# Designing a minibinder for lipoate-protein ligase

The target is lipoate-protein ligase from Thermoprotei, possibly a single domain of it.

Target sequence: MHVLYSEKKMRKGLMRVKVETDEQRVIQSITITGDFFLLPEDALWKLEERLKGAKLERNEIIKKIEQVFEETGAIVVGSTPQEIAEVILEAREP

Starting binder: GEYYRRYYSVKLEYDEETGLVLVKAWESPNAPPMIKEYEVEDVEDKVLEFAKEGKTFEELRAYINQ

Predicted structure:
């Protein structure tokens, strides 16, 4: 089990990601926090759940984010879907 | 840094006097909201459009899913 962290200073605040992966870089859990808002109110939780089981790689992370946004009709304020993906992909062991 | 957490309700508003987009977030129905302000250039055009229309999220969701 690897625990990975990322922190990115955004224009209007901070975003932090904690990712736990197995040896194959498959996400076991992920927590995304920061100075941004997803609407509807449960969209962030749904994204975190959808990312479980995904391999921590660019194409898969982007695809999962796009799926959740399409399924929920989500909009993000204070960030962008692309920025969320980049913060996740930058996660590293401390 | 502040954690984003699940909120009871979130609402977008556009303040014509200041030219700012406001995000109002309630952690409970009886508490005052947390308010965060964004410049127009710091939000996507879709967000600004929704804020100017004054729609609740439920109204916006119905619009998106037409």
């Amino acid at each position: 089990m690897h625990v990975l962290y990322s922190e990115k200073k955004m224009r209007k605040g901070l975003m932090r990601v904690k990712v736990e992966t197995d040896e194959q870089r498959v996400i076991q859990s992920i927590t995304i926090t920061g100075d941004f808002f997803l609407l509807p109110e449960d969209a962030l939780w749904k994204l975190e759940e959808r990312l479980k089981g995904a391999k921590l790689e660019r194409n898969e992370i982007i695809k999962k984010i796009e799926q959740v946004f399409e399924e929920t009709g989500a909009i993000v304020v204070g960030s962008t879907p692309q920025e969320i993906a980049e913060v996740i992909l930058e996660a590293r062991e401390p | 840094g502040e954690y984003y957490r699940r909120y009871y309700s979130v609402k977008l508003e556009y303040d014509e006097e200041t030219g700012l987009v406001l995000v109002k977030a309630w952690e409970s129905p009886n508490a005052p909201p947390m308010i965060k302000e964004y410049e127009v250039e710091d939000v996507e055009d879709k967000v600004l459009e929704f804020a100017k229309e004054g729609k609740t999220f439920e109204e916006l969701r119905a619009y998106i899913n037409q």

All structures and binding effects here are computed, and only experiments could confirm them.

## The binder's N-terminal region and strands

Problem: Tyr7Phe/Met34Phe would impair predicted recognition of the target. True?

Solution: Not true; predicted recognition stays steady. The substitutions remove a hydroxyl from binder loop position 7 and add a ring to the third strand. Neither the mutant nor the baseline, the starting binder, docks convincingly, so there are no reliable contacts to compare.

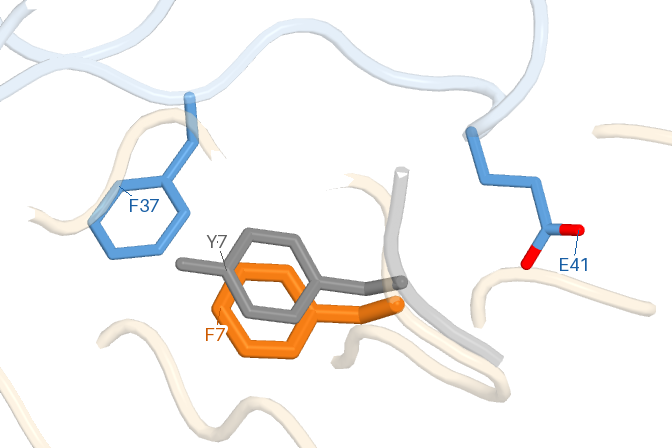
Tyr7Phe near target Phe37 and Glu41, with the old side chain gray, the new one orange and target residues blue. The close-ups each come from a single predicted structure, whose polar contacts are dashed; the text follows the consensus of the predictions, so the two can differ.

Problem: Should I prioritize Tyr7Lys/Leu12Tyr when choosing binders to make?

Solution: No; predicted binding falls. A positive charge replaces the loop's ring, and a bulkier residue enters the first strand. The pose remains uncertain, and either substitution could be responsible.

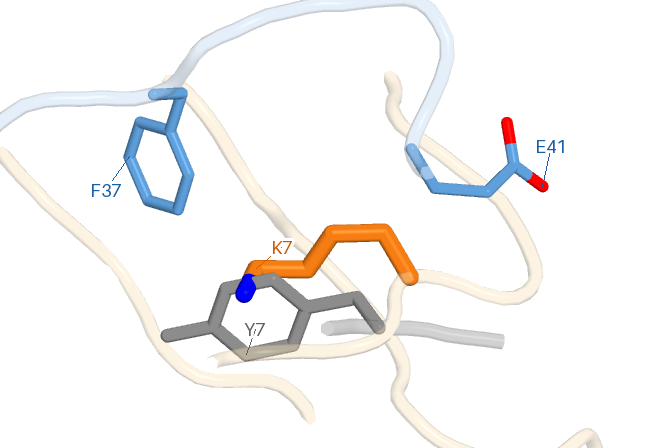
Tyr7Lys near target Phe37 and Glu41.

Problem: Is Tyr38Ile a help, a hindrance or neither?

Solution: A hindrance to predicted binding. Isoleucine suits a strand like the binder's third, but lacks tyrosine's reach and flat ring. That loss may matter, though no dependable pose shows how.

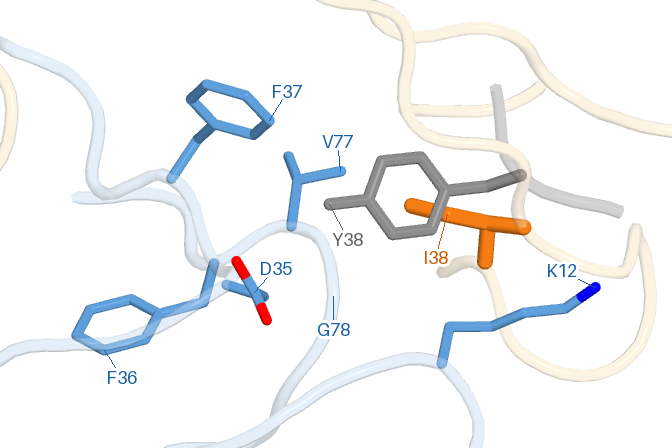
Tyr38Ile near target Lys12, Phe37, Val77 and Gly78.

Problem: Is the Tyr4Trp mutant expected to bind worse?

Solution: No, about equally. A larger ring in the binder's N-terminal loop leaves the docking unresolved, and the baseline keeps tyrosine.

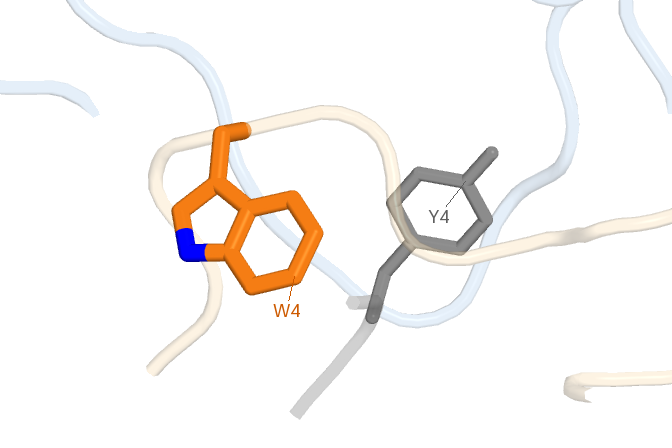
Tyr4Trp, with the old binder overlaid on the new pose and no target residue close enough to draw.

Problem: Thr18Lys would weaken predicted recognition. True?

Solution: Not true; the prediction holds level. This binder loop gains a long, positively charged side chain, but no trustworthy interface emerges.

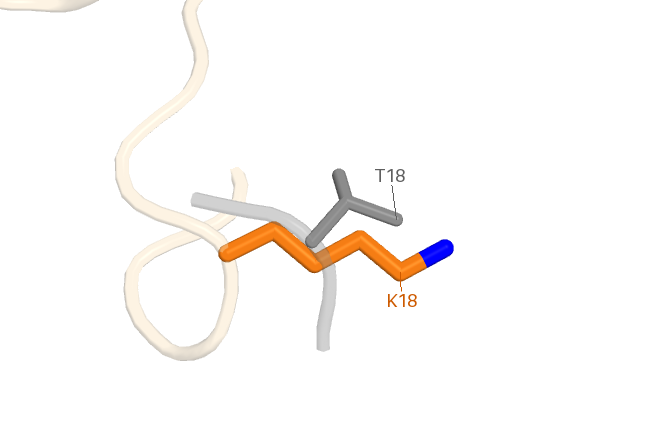
Thr18Lys, with no target residue near enough to show.

Problem: Does Ser9Asn/Glu44Gln deserve priority?

Solution: Not particularly; predicted binding is about unchanged. The binder's first strand stays polar at position 9, while loop position 44 loses its charge and keeps its size. The binder still has no settled placement.

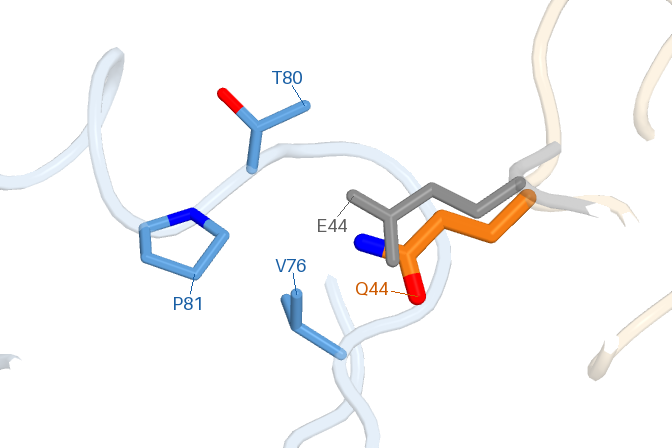
Glu44Gln near target Val76, Thr80 and Pro81.

Problem: What is the verdict on Tyr38Val: help, hindrance or neither?

Solution: A predicted hindrance. Valine, like isoleucine, is a compact, branched hydrophobe. Reliable contacts are again lacking, but the two results suggest that hydrophobicity alone cannot replace tyrosine on this strand.

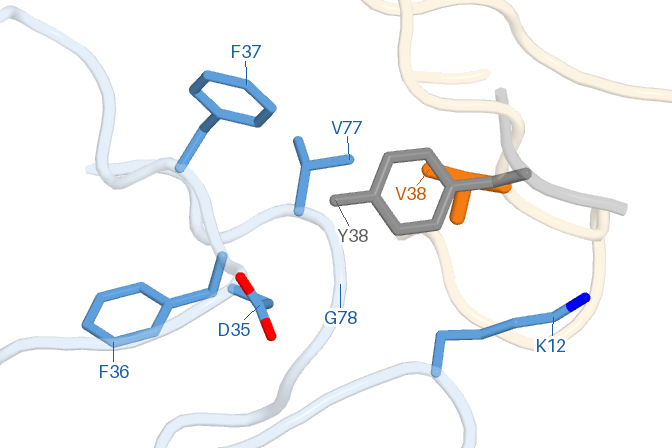
Tyr38Val near target Lys12, Phe37, Val77 and Gly78.

Problem: Is Glu2Asp predicted to bind the target worse?

Solution: No, much the same. The acid in the binder's N-terminal loop gets shorter and keeps its charge, and the pose stays uncertain.

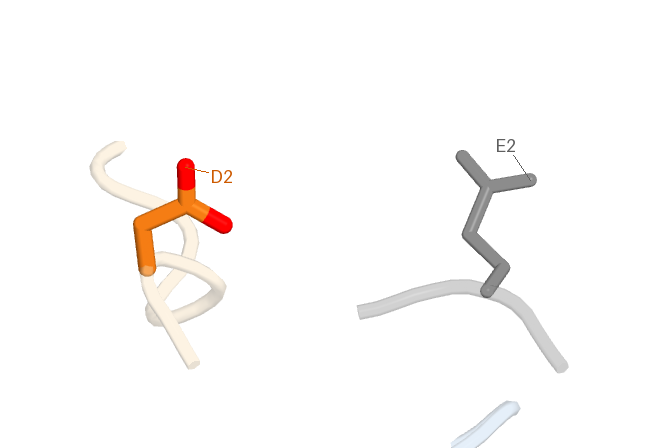
Glu2Asp, with the old binder overlaid on the new pose and no target residue in drawing range.

## The binder's helix, loops and nearby strands

Problem: Phe57Tyr would harm predicted recognition. True?

Solution: Not true; the prediction barely moves. The binder's fourth strand keeps its ring and gains a hydroxyl, with no credible docking before or after.

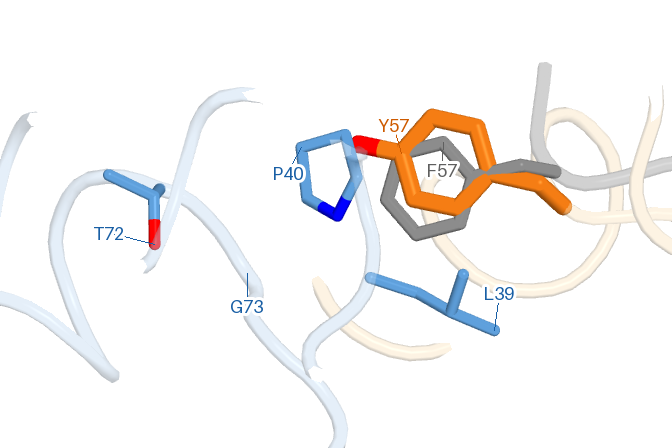
Phe57Tyr near target Leu39, Pro40, Thr72 and Gly73.

Problem: Should Phe50Leu move up the list of binders to make?

Solution: There is no particular reason; expected binding is similar. This position in the binder's helix becomes smaller but stays hydrophobic. With the pose unresolved, that says little about its packing.

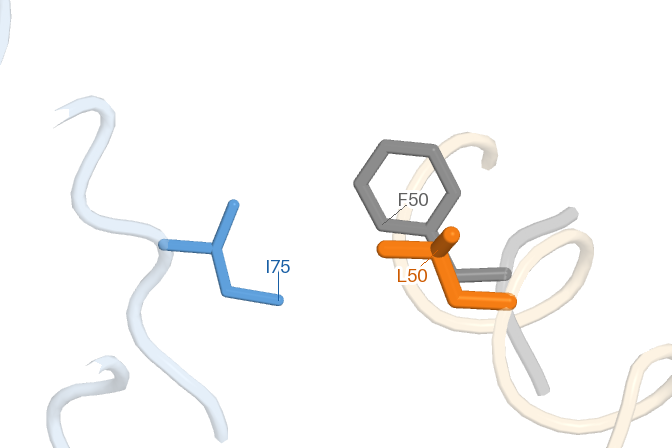
Phe50Leu beside target Ile75.

Problem: Does Tyr3Pro help predicted binding, hinder it or do neither?

Solution: Neither, really. Proline removes an aromatic ring and restricts the backbone of the binder's N-terminal loop, yet no clear pose results. The starting binder remains the baseline.

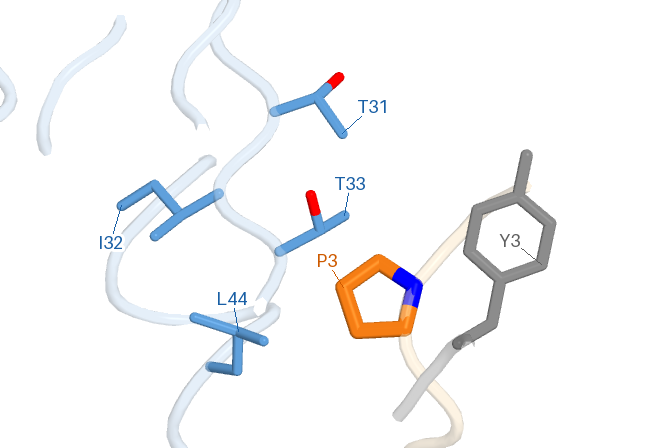
Tyr3Pro near target Thr31, Ile32, Thr33 and Leu44, with the old binder overlaid on the new pose.

Problem: Is the Glu59Arg mutant expected to bind worse?

Solution: No, better, and it becomes the baseline. Reversing the charge in this binder loop yields a pose firm enough to interpret. Arg59 itself makes no consistent contact with the target, so direct interactions do not explain the gain. One possibility is a better charge balance with acidic target residues such as Glu41 and Asp42.

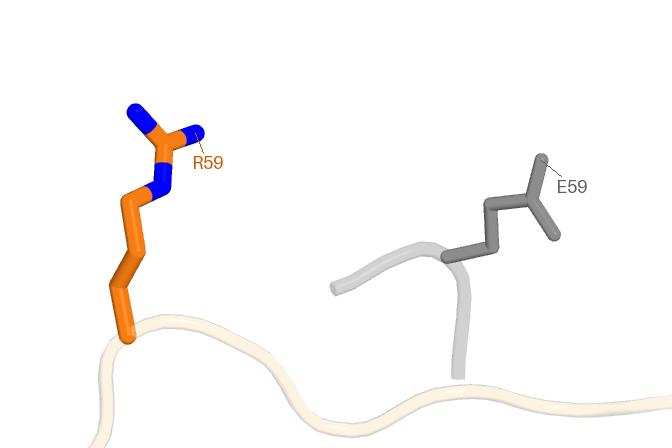
Glu59Arg, with the old binder overlaid on the new pose and no target residue close enough to draw.

## The binder's second and third strands and neighboring loops

Problem: Ala25Gly would impair predicted recognition. True?

Solution: Not true; it stays about the same. Ala25, on the binder's second strand, only grazes target Phe37, and glycine loses that touch. The methyl group seems to contribute little, and the baseline is unchanged.

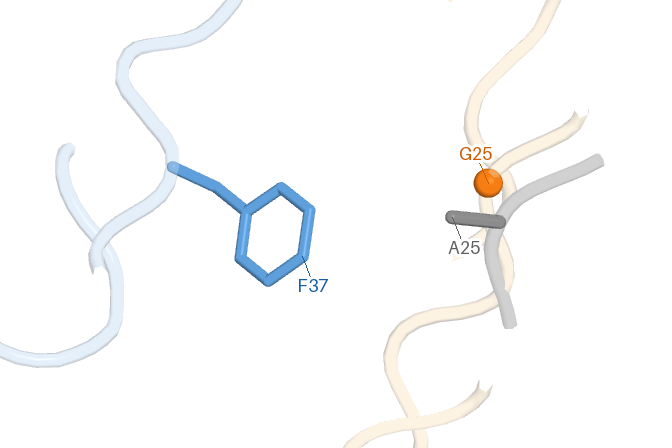
Ala25Gly beside target Phe37.

Problem: Should I prioritize Tyr38Gln?

Solution: No; predicted binding falls sharply. In the baseline, binder Tyr38 lies against target Lys12, Val77 and Gly78. With glutamine, the binder no longer docks reliably at all. A broad ring can plausibly cover the lysine's hydrocarbon stem, the valine and the exposed backbone at glycine together. A flexible amide would do this poorly, as would the shorter isoleucine and valine tried earlier.

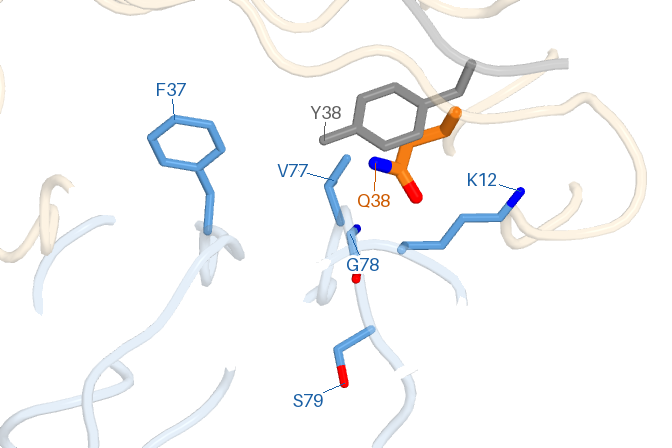
Tyr38Gln near target Lys12, Phe37, Val77, Gly78 and Ser79.

Problem: Would you call Glu44Tyr a help, a hindrance or neither?

Solution: A help to predicted binding, and the baseline now includes it alongside Arg59. Glutamate in this binder loop merely brushes target Val76, Thr80 and Pro81. Tyrosine packs against these and Ile75, and forms a hydrogen bond with the Val76 backbone.

This largely nonpolar patch appears to suit a ring with a polar tip. Glutamine brought no gain here, which hints that removing the charge is not enough, although it was paired with Ser9Asn in a binder with no settled pose.

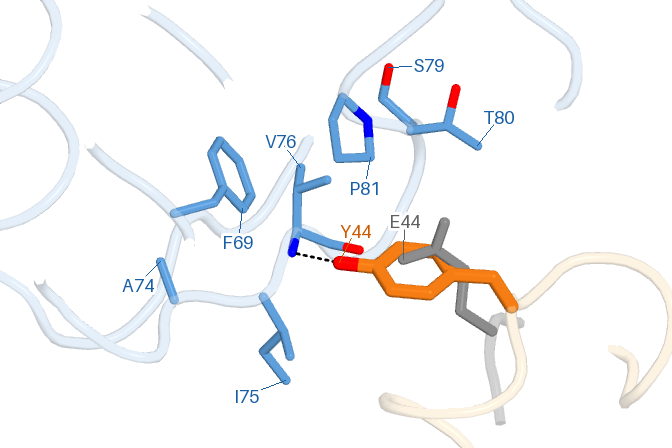
Glu44Tyr among target Ile75, Val76, Thr80 and Pro81.

Problem: Is Lys24Tyr/Ala62Ser predicted to bind worse?

Solution: No, better, and both substitutions join the baseline. Neither binder position, 24 on the second strand or 62 in a loop, holds a contact with the target before or after.

The differences appear elsewhere. Binder Tyr4 now packs against target Phe36 and Leu44 and hydrogen-bonds to the Leu38 backbone, while binder Val23 loses contact with target Val77. The pair may shift how the binder sits, but neither substitution can be credited alone.

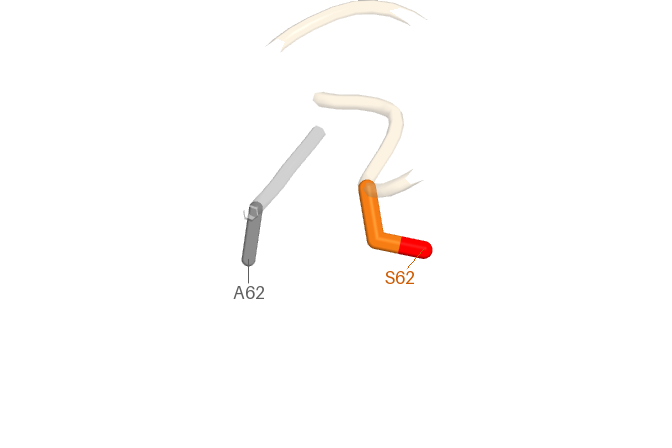
Ala62Ser, with the old binder overlaid on the new pose and no target residue near enough to show.

## The interface around target residues 33 to 38

Problem: Lys36Glu would impair predicted recognition. True?

Solution: True, and severely, so the baseline keeps lysine. Lys36, on the binder's third strand, rests against target Phe37, whereas glutamate makes only glancing contact with that ring and target Lys12. Binder Arg5 and Val10 now meet Phe37, but binder Tyr4 loses its packing on target Phe36 and its hydrogen bond to Leu38.

Lysine's long stem and positive charge probably suit an aromatic face better than a short acid does, and the damage seems to spread to the N-terminal loop.

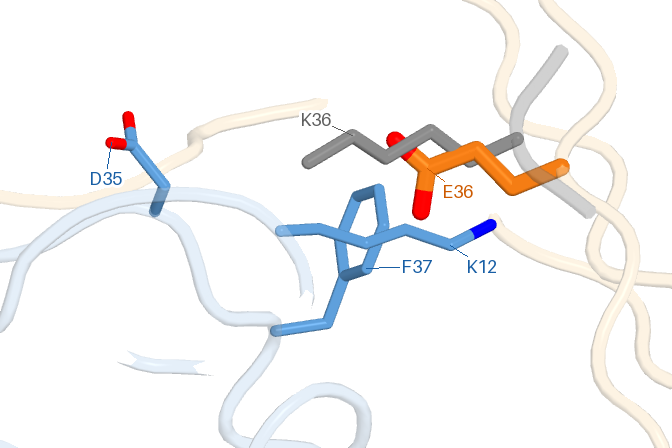
Lys36Glu near target Lys12, Asp35 and Phe37.

Problem: Should I put Tyr3Phe among the first binders to make?

Solution: No; predicted binding drops, and the baseline stands. Phenylalanine in this binder loop packs against target Thr33 and Gly34, which tyrosine only skims. However, binder Tyr4 loses its hydrogen bond to the target Leu38 backbone, and the backbone of binder Glu37 loses its bond to target Lys12. The closer local fit may pull the binder away from more valuable interactions.

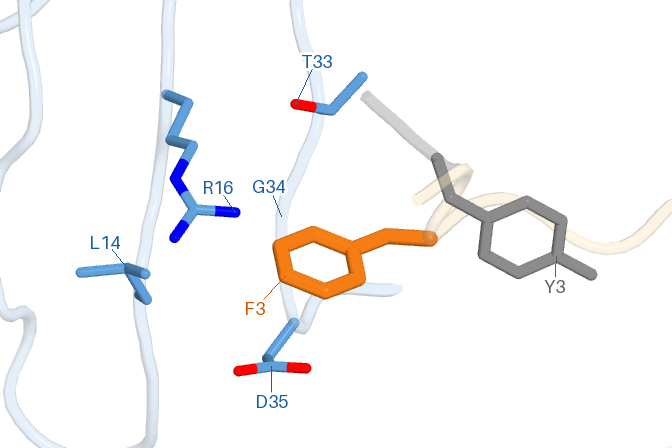
Tyr3Phe near target Leu14, Arg16, Thr33, Gly34 and Asp35.

## What this target wants from a binder

The best design carries Lys24Tyr/Glu44Tyr/Glu59Arg/Ala62Ser. It is predicted to bind far better than the starting binder, and its interface is modelled with confidence.

Final binder: GEYYRRYYSVKLEYDEETGLVLVYAWESPNAPPMIKEYEVEDVYDKVLEFAKEGKTFERLRSYINQ

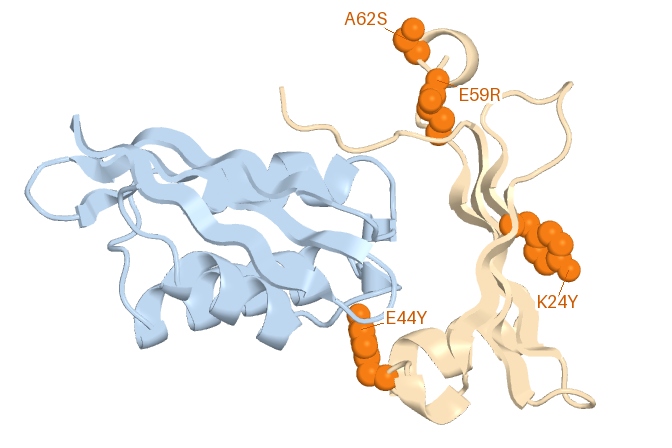
The whole final complex, with the target pale blue, the binder pale orange and side chains that differ from the start as orange spheres.

The predictions favor broad aromatic side chains over the target surface from Ile75 to Pro81. Binder Tyr38 covers target Val77, Gly78 and Lys12, and every replacement tried fares worse. Binder Tyr44 covers target Val76, Thr80 and Pro81 while hydrogen-bonding to the backbone. Binder Lys46, Val47, Phe50 and Phe57 add nonpolar packing around target Ile75, though these contacts are less well tested.

At target Phe37, the predictions favor the long, positive side chain of binder Lys36, accompanied by Tyr7, Val23, Ala25 and Met34. Nearby, binder Tyr4 combines packing on target Phe36 and Leu44 with a hydrogen bond to the Leu38 backbone. Both mutants that lose this bond are predicted to bind worse, although each loses other contacts too.

Complementary charges complete the modelled interface. Binder Arg6 forms a salt bridge with target Glu41, and binder Asp42 forms one with target Arg11. Arginine is favored over glutamate at binder position 59 and lies against target Glu41 in the final model. Binder Tyr24 and Ser62 are favored as a pair, apparently through an indirect effect.

The predictions argue against smaller, nonaromatic residues at binder position 38, glutamate at 36, and extra packing at position 3 that comes at the cost of hydrogen bonds elsewhere.